Reshaping a helical minibinder against mycobacterial AcpA

A phenylalanine projecting from a helix sat in the middle of the site studied here, on AcpA, an acyl carrier protein from Mycobacterium. A minibinder of 67 residues lay across its ring with two helices. All complexes were modeled, and every binding outcome was a prediction drawn from those models rather than a measurement.

The target sequence was: MKEAINATIQRILRTDRGITANQVLVDDLGFDSLKLFQLITELEDEFDIAISFRDAQNIKTVGDVYTSVAVWFPETAKPAPLGKGTA

The starting binder was: PSPLERLPEAIFATLRAIARSVFARVKREAAEDDSGEGHRERQATLVEILKTLDAGLAIMAEIQKLL

The predicted pose of the binder on its target:
């Protein structure tokens, strides 16, 4: 999941730079409005999800992107396993 | 909910739809015409849509401040 997100980011930026969760999309990676919408729509298509306006407003870093996608996939969002007693 | 409370979300949905349409058209046209002149025309289109997306996002931010 993170690997696919990173590959999409690299494709949009036309770069082979390493992508890390703490990088700020605009300030560190040079995203503009076009690249932001490109990322959102490509991730929606890639993962078959819907990124809302409110989620998009809260996306500043690569880690925020991971979080916005991960909530759609409980296996990567750390689901409650049997016998572990999570909340 | 008031029309002003729904307006930023409606603008975002509109901008997303426009962006999707432009990206799909650019991708389709690039597959049909990979000439240098065709590439420059598609780049100009992307620059114009960038301006529209920037303006739309700024308008959404201003509406949110008023709410």
């Amino acid at each position: 999941m993170k690997e696919a997100i990173n590959a999409t980011i690299q494709r949009i930026l036309r770069t082979d730079r390493g992508i890390t969760a703490n990088q700020v999309l605009v300030d560190d990676l040079g995203f503009d409005s076009l690249k932001l919408f490109q990322l959102i729509t490509e991730l929606e298509d890639e993962f078959d999800i819907a990124i809302s306006f409110r989620d998009a407003q809260n996306i500043k870093t690569v880690g925020d992107v991971y979080t916005s996608v991960a909530v759609w996939f409980p296996e990567t969002a750390k689901p409650a396993p049997l016998g572990k007693g999570t909340a | 909910p008031s029309p002003l409370e729904r307006l930023p979300e409606a603008i975002f949905a509109t901008l997303r739809a426009i962006a999707r349409s432009v990206f799909a058209r650019v991708k389709r046209e690039a597959a049909e015409d990979d000439s240098g002149e065709g590439h420059r025309e598609r780049q100009a289109t992307l620059v114009e849509i960038l301006k529209t997306l920037d303006a739309g996002l700024a308008i959404m931010a201003e509406i949110q401040k008023l709410l």

That central residue, target Phe37, was flanked by target Leu34 and Phe53, with the acidic Glu44 and Asp45 nearby. Each round made one or two replacements in the template, meaning the best binder so far, and compared the variant with it.

Round 1 made the binder replacements Leu15→Tyr and Leu57→Ile. Both leucines had rested on target Phe37, and Leu57 also met target Ser33. Here the pair sharply lowered predicted binding, and the template stayed. The variant could not be placed reliably on the target. A bulky phenol or a differently branched side chain may have fitted poorly around the central ring.

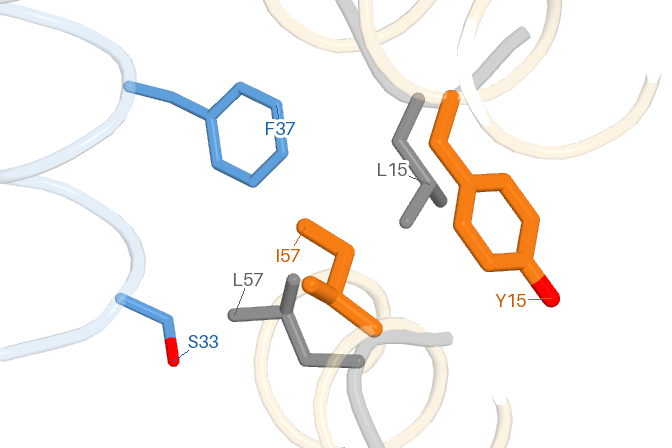
Leu15→Tyr and Leu57→Ile overlaid on the template's pose near target Ser33 and Phe37, with old side chains gray, new ones orange and target residues blue. The close-ups each come from a single predicted structure, whose polar contacts are dashed; the description keeps to bonds found in a majority of the models.

Round 2 combined Arg16→Lys with Ile49→Leu. Binder Arg16 had touched target Phe37, formed a salt bridge with Glu44 and hydrogen-bonded to the Ile51 backbone, while binder Ile49 only grazed target Leu34. Of the two designs, the better predicted binder by far was the variant, which became the template. Lys16 kept the arginine's interactions and added packing against target Thr41 and Glu44, and Leu49 settled onto target Leu34. Binder Glu9 also gained contact with target Ser52 and hydrogen bonds to the Phe53 and Arg54 backbone. The slimmer lysine and the reshaped hydrophobic side chain may together have allowed closer seating.

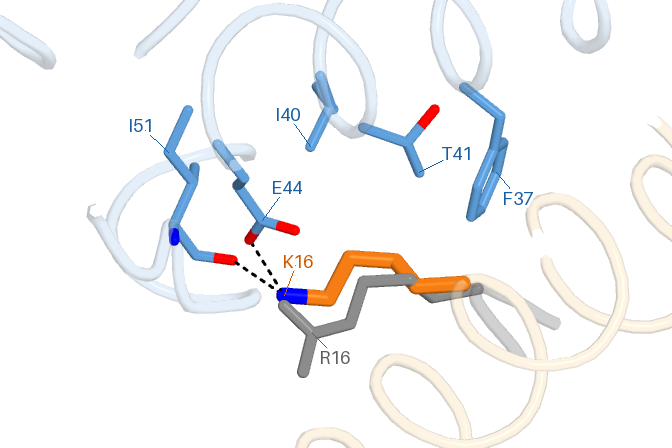
Arg16→Lys beside target Phe37, Thr41, Glu44 and Ile51.

Round 3 tried Leu15→Ile and Leu57→Ser, where both leucines had leaned on target Phe37. The variant was predicted to lose much of its affinity and was set aside. No dependable bound arrangement emerged. Serine, small and polar, plausibly left the ring poorly covered, although its effect was not isolated.

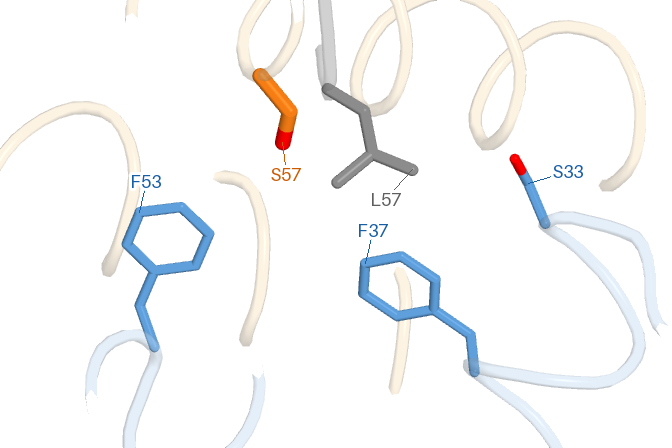
Leu57→Ser overlaid on the template's pose, with target Ser33, Phe37 and Phe53.

Round 4 paired Leu15→Ile with Lys16→Arg. Both old residues had touched target Phe37, and the lysine also engaged target Thr41, Glu44 and Ile51. In the models, the pair appeared to impair binding, so the template stood. Ile15 still reached the ring, but Arg16 lacked the packing on target Thr41 and Glu44, and binder Glu9 lost its backbone hydrogen bonds. This reversal, with binder Leu49 still present, suggested that lysine had contributed to the gain in round 2.

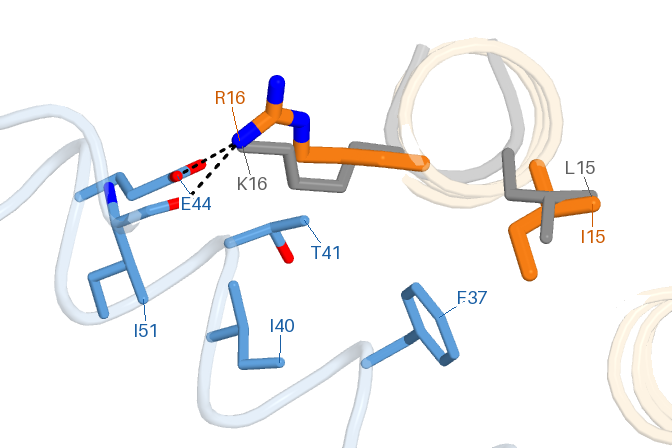
Leu15→Ile and Lys16→Arg near target Phe37, Thr41, Glu44 and Ile51.

Round 5 introduced Pro8→Phe and Phe12→Tyr. Binder Pro8 had met target Phe53, and binder Phe12 lay among target Phe37, Ser52, Phe53 and Ala56. By the prediction, these replacements probably left the binder holding far less tightly, and neither was kept. Both new rings retained the old partners. Elsewhere, binder Glu5 gained a salt bridge to target Arg54, but binder Leu49 left target Leu34, and binder Leu50 and Leu53 left target Ser33. The added bulk or the hydroxyl may have shifted the second helix on the target.

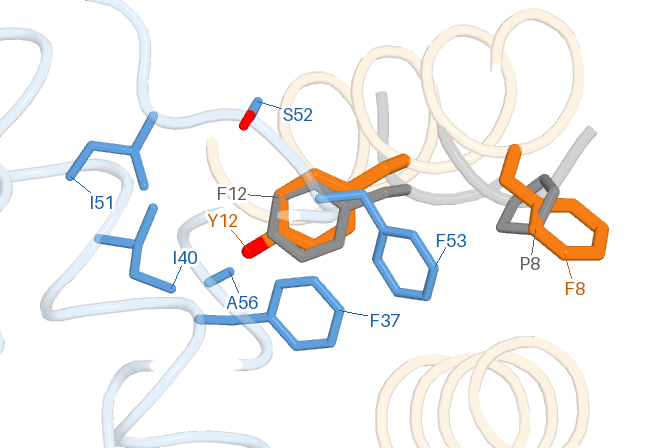
Pro8→Phe and Phe12→Tyr among target Phe37, Ser52, Phe53 and Ala56.

Round 6 made Phe12→Ser alone, replacing the ring that spanned target Phe37 and Phe53. Here the replacement greatly lowered computed binding and was dropped. Ser12 reached only target Phe53, and binder Glu9 lost much of its hold on the target. A large hydrophobic side chain was probably needed to fill the space between the target's rings.

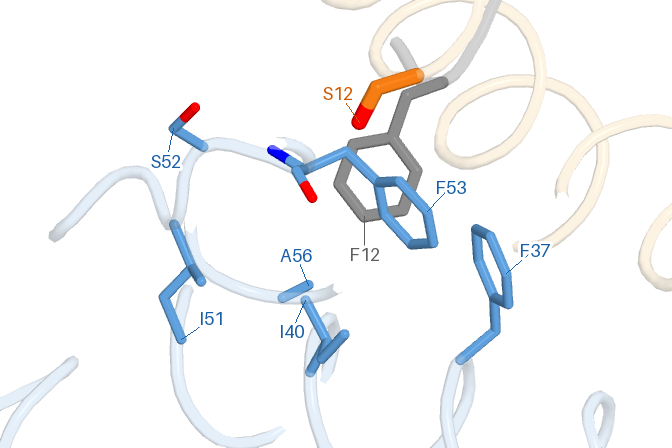
Phe12→Ser with target Phe37, Ser52, Phe53 and Ala56.

Round 7 tested Met60→Phe, where the methionine had lain against target Phe53. Between template and variant, the template was the better predicted binder by a wide margin. Phe60 still met that ring, but binder Glu9 lost its hydrogen bond to target Arg54, and binder Leu49 and Leu50 lost target Leu34 and Ser33, respectively. Despite some new contacts elsewhere, the rigid ring seemed to push the binder into a poorer fit.

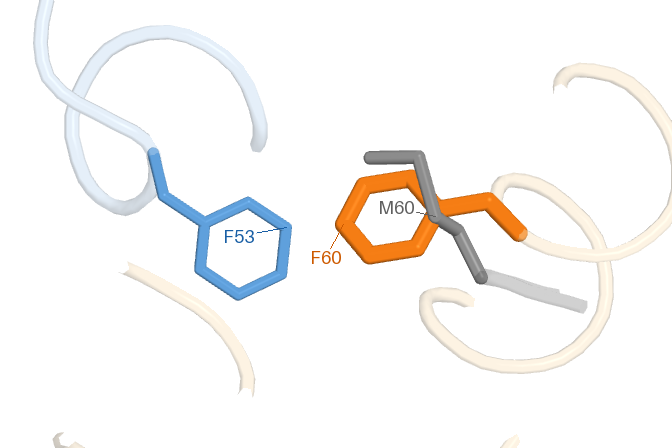
Met60→Phe beside target Phe53, with the template overlaid on the variant's pose.

Round 8 joined Glu9→Met to Leu50→Ile. The glutamate had touched target Ser52 and Phe53 and hydrogen-bonded to the Phe53 and Arg54 backbone, while the leucine covered target Ser33 and Leu34. The variant was expected to lose affinity and was not carried forward. Met9 retained only target Phe53, and Ile50 only target Leu34. A carboxylate accepts hydrogen bonds from backbone amides much more readily than methionine does, which may explain part of the loss.

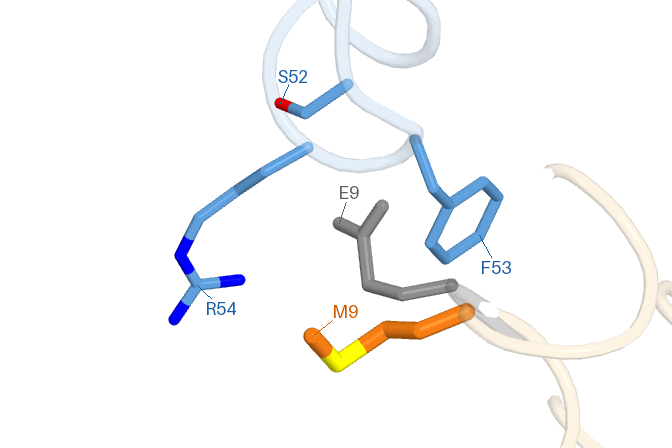
Glu9→Met near target Ser52, Phe53 and Arg54.

Round 9 made Lys16→Arg and Leu57→Tyr. Both old side chains had contacted target Phe37, with the lysine extending to target Thr41, Glu44 and Ile51. The pair appeared to impair modeled binding severely, leaving the template unchanged. Arg16 kept the salt bridge and backbone hydrogen bond, but Tyr57 merely brushed target Ala56, and neither rested on target Phe37. Uncovering that ring was a likely cost.

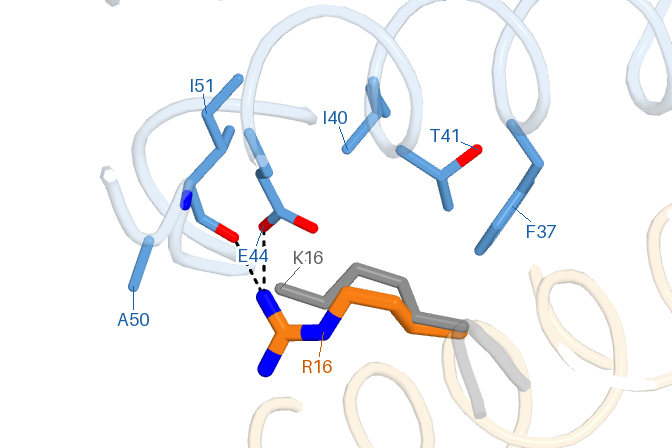
Lys16→Arg with target Phe37, Thr41, Glu44 and Ile51.

Round 10 combined Phe12→Met and Met60→Leu. Both old residues had touched target Phe53, and the phenylalanine also met target Phe37, Ser52 and Ala56. As computed, the pair probably left binding far weaker, and it was discarded. The modeling gave no trustworthy placement from which to read contacts. Losing the aromatic ring was a plausible cause, given round 6, but the leucine could also have contributed.

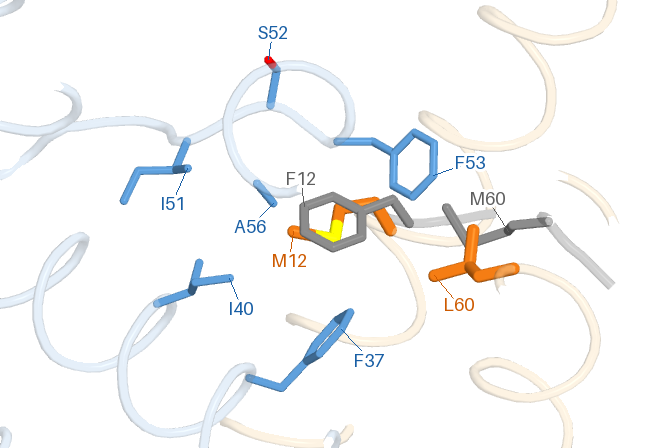
Phe12→Met and Met60→Leu near target Phe37, Ser52, Phe53 and Ala56.

Round 11 tried Met60→Ile, again replacing the methionine beside target Phe53. Here the replacement raised predicted binding, and the variant became the template. Ile60 kept the same partner, and binder Phe23 gained contact with target Phe37. Isoleucine, less flexible than methionine and smaller than phenylalanine, may have supplied hydrophobic packing without crowding.

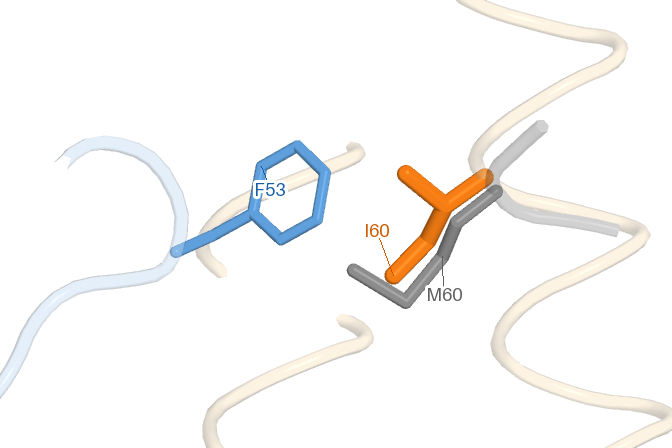
Met60→Ile beside target Phe53.

Round 12 introduced Phe23→Met and His39→Arg. Binder Phe23 had lain against target Leu34, Phe37 and Gln38, whereas binder His39 had no consistent partner. Of template and variant, neither was predicted to bind appreciably better, so the template remained. Met23 touched only target Gln38, and Arg39 formed no lasting contact. The ring's wider reach at position 23 was apparently dispensable.

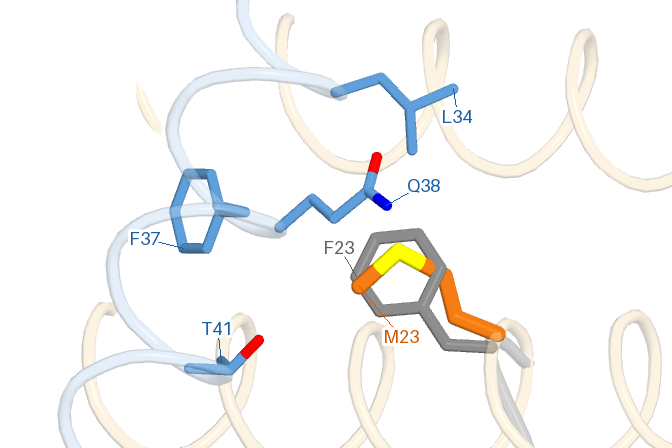
Phe23→Met among target Leu34, Phe37, Gln38 and Thr41.

Round 13 paired Ala19→Leu with Leu50→Val. The alanine had sat on target Phe37, and the leucine on target Asp32, Ser33 and Leu34. The variant was predicted to lose a great deal of affinity and was rejected. Leu19 additionally reached target Gln38 and Thr41, but Val50 kept only target Leu34, and binder Phe23 and Leu46 lost target Phe37 and Leu34, respectively. The larger residue may have wedged the surfaces apart while the shorter one left a gap.

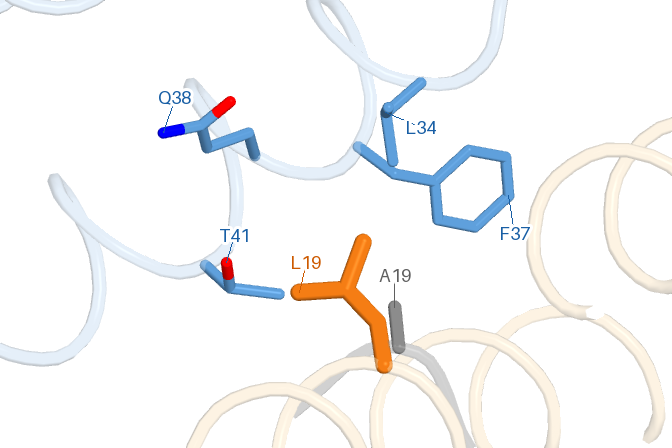
Ala19→Leu near target Leu34, Phe37, Gln38 and Thr41.

Round 14 made Phe23→Leu and Asp54→Leu. The ring had contacted target Leu34, Phe37 and Gln38, and the aspartate had hydrogen-bonded to target Ser33. These replacements appeared to weaken computed binding drastically and were not kept. The binder's position on the target was left uncertain. Since position 23 had already tolerated losing its ring, suspicion fell on the missing hydrogen bond, though leucine might also have suited position 23 less well than methionine.

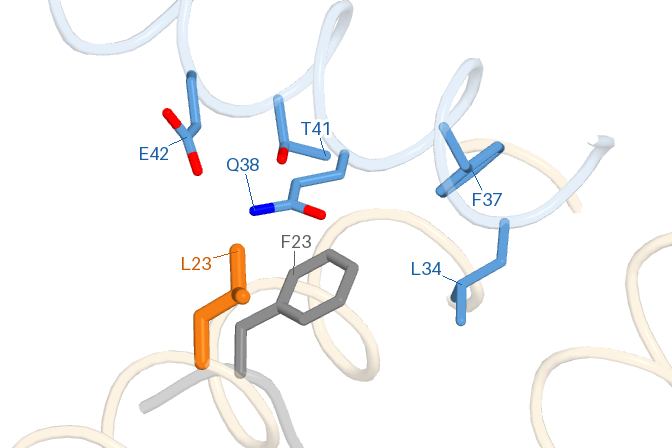
Phe23→Leu with target Leu34, Phe37, Gln38 and Thr41.

Round 15 combined Ala19→Tyr with Phe23→Met. Both old residues had met target Phe37, and the phenylalanine also met target Leu34 and Gln38. Judging by the models, the pair probably left the binder far more loosely attached, and the template held. Tyr19 lay on target Phe37 and Thr41, but Met23 found no stable partner and binder Leu46 lost target Leu34. With methionine tolerated in round 12, bulk at position 19 was the likelier cause.

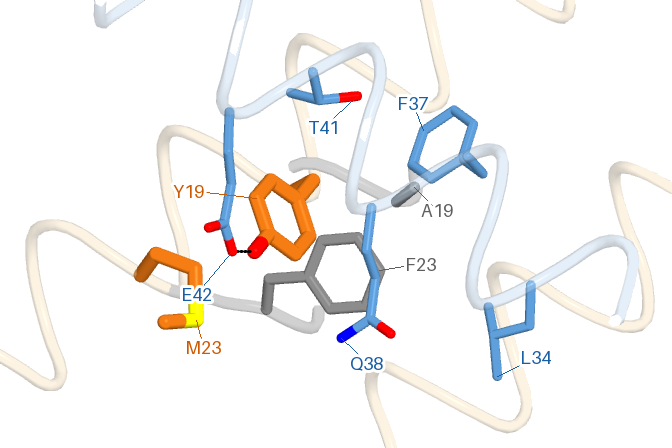
Ala19→Tyr and Phe23→Met near target Leu34, Phe37, Gln38 and Thr41.

Round 16 tested Phe12→Trp, where the phenylalanine had nestled among target Phe37, Ser52, Phe53 and Ala56. Here the replacement kept predicted binding about steady, and the template was retained. Trp12 preserved those contacts, reached target Ile40 and hydrogen-bonded to the target Ile51 backbone, while binder Gln64 bonded to target Gln57. The space seemed to admit a larger ring, but the contacts did not explain why nothing was gained.

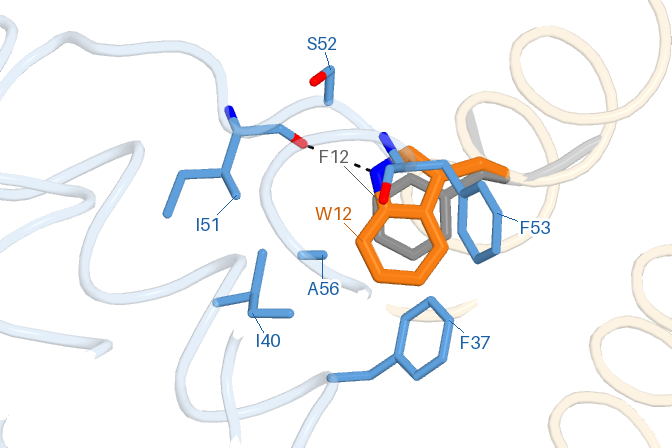
Phe12→Trp among target Phe37, Ile40, Ile51, Ser52, Phe53 and Ala56.

Round 17 joined Pro8→Ile to Phe23→Met. The proline had touched target Phe53, and the phenylalanine had touched target Leu34, Phe37 and Gln38. Of the two designs, the variant was the better predicted binder, and both replacements were kept. Ile8 stayed on target Phe53, and Met23 held only target Gln38. Binder Gln64 gained a hydrogen bond to target Gln57, while binder Ala19 lost target Phe37. Because Met23 had brought no evident gain earlier, isoleucine plausibly helped through better packing or a more regular helix, though it was never tested alone.

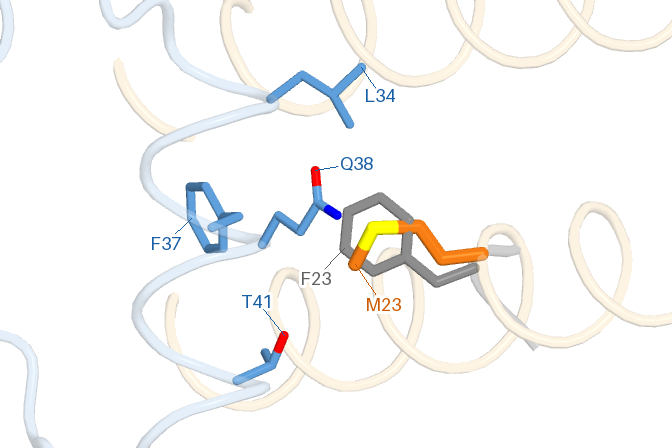
Phe23→Met beside target Leu34, Phe37, Gln38 and Thr41.

This variant was the best overall, with a confidently modeled interface and far better predicted binding than the start. It carried Pro8→Ile, Arg16→Lys, Phe23→Met, Ile49→Leu and Met60→Ile.

Its sequence was: PSPLERLIEAIFATLKAIARSVMARVKREAAEDDSGEGHRERQATLVELLKTLDAGLAIIAEIQKLL

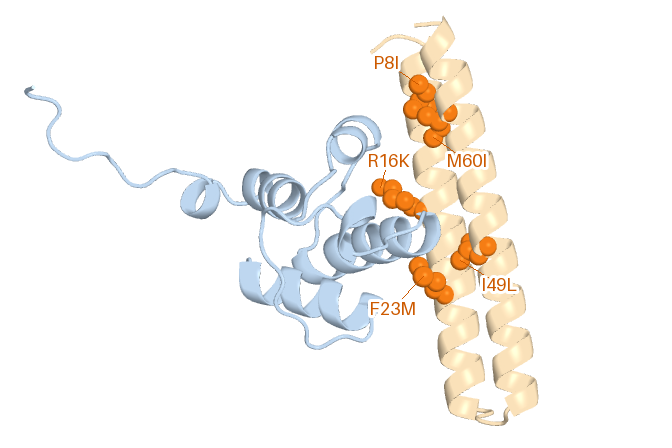
The whole final complex, with the target pale blue, the binder pale orange and side chains that differ from the start as orange spheres.

For this target, the predictions favored closely fitted hydrophobic cover over its exposed rings. Binder position 12 did best with phenylalanine or tryptophan spanning target Phe37 and Phe53. The best design also placed leucines at binder positions 15, 53 and 57 against target Phe37, leucines at 46, 49 and 50 against target Leu34, and isoleucines at 8 and 60 against target Phe53. Binder position 23 accepted either phenylalanine or methionine.

Around that core, the favored designs set binder Lys16 and the unvaried Arg20 against the acidic patch of target Glu44 and Asp45, binder Glu9 against the backbone of target Phe53 and Arg54, and binder Asp54 against target Ser33. The predictions argued most directly against a small polar residue at binder position 12 and phenylalanine at 60. Paired replacements also cautioned against bulk at 19, against exchanging the leucines at 15, 50 and 57, and against trading the carboxylates at 9 and 54 for hydrophobic side chains.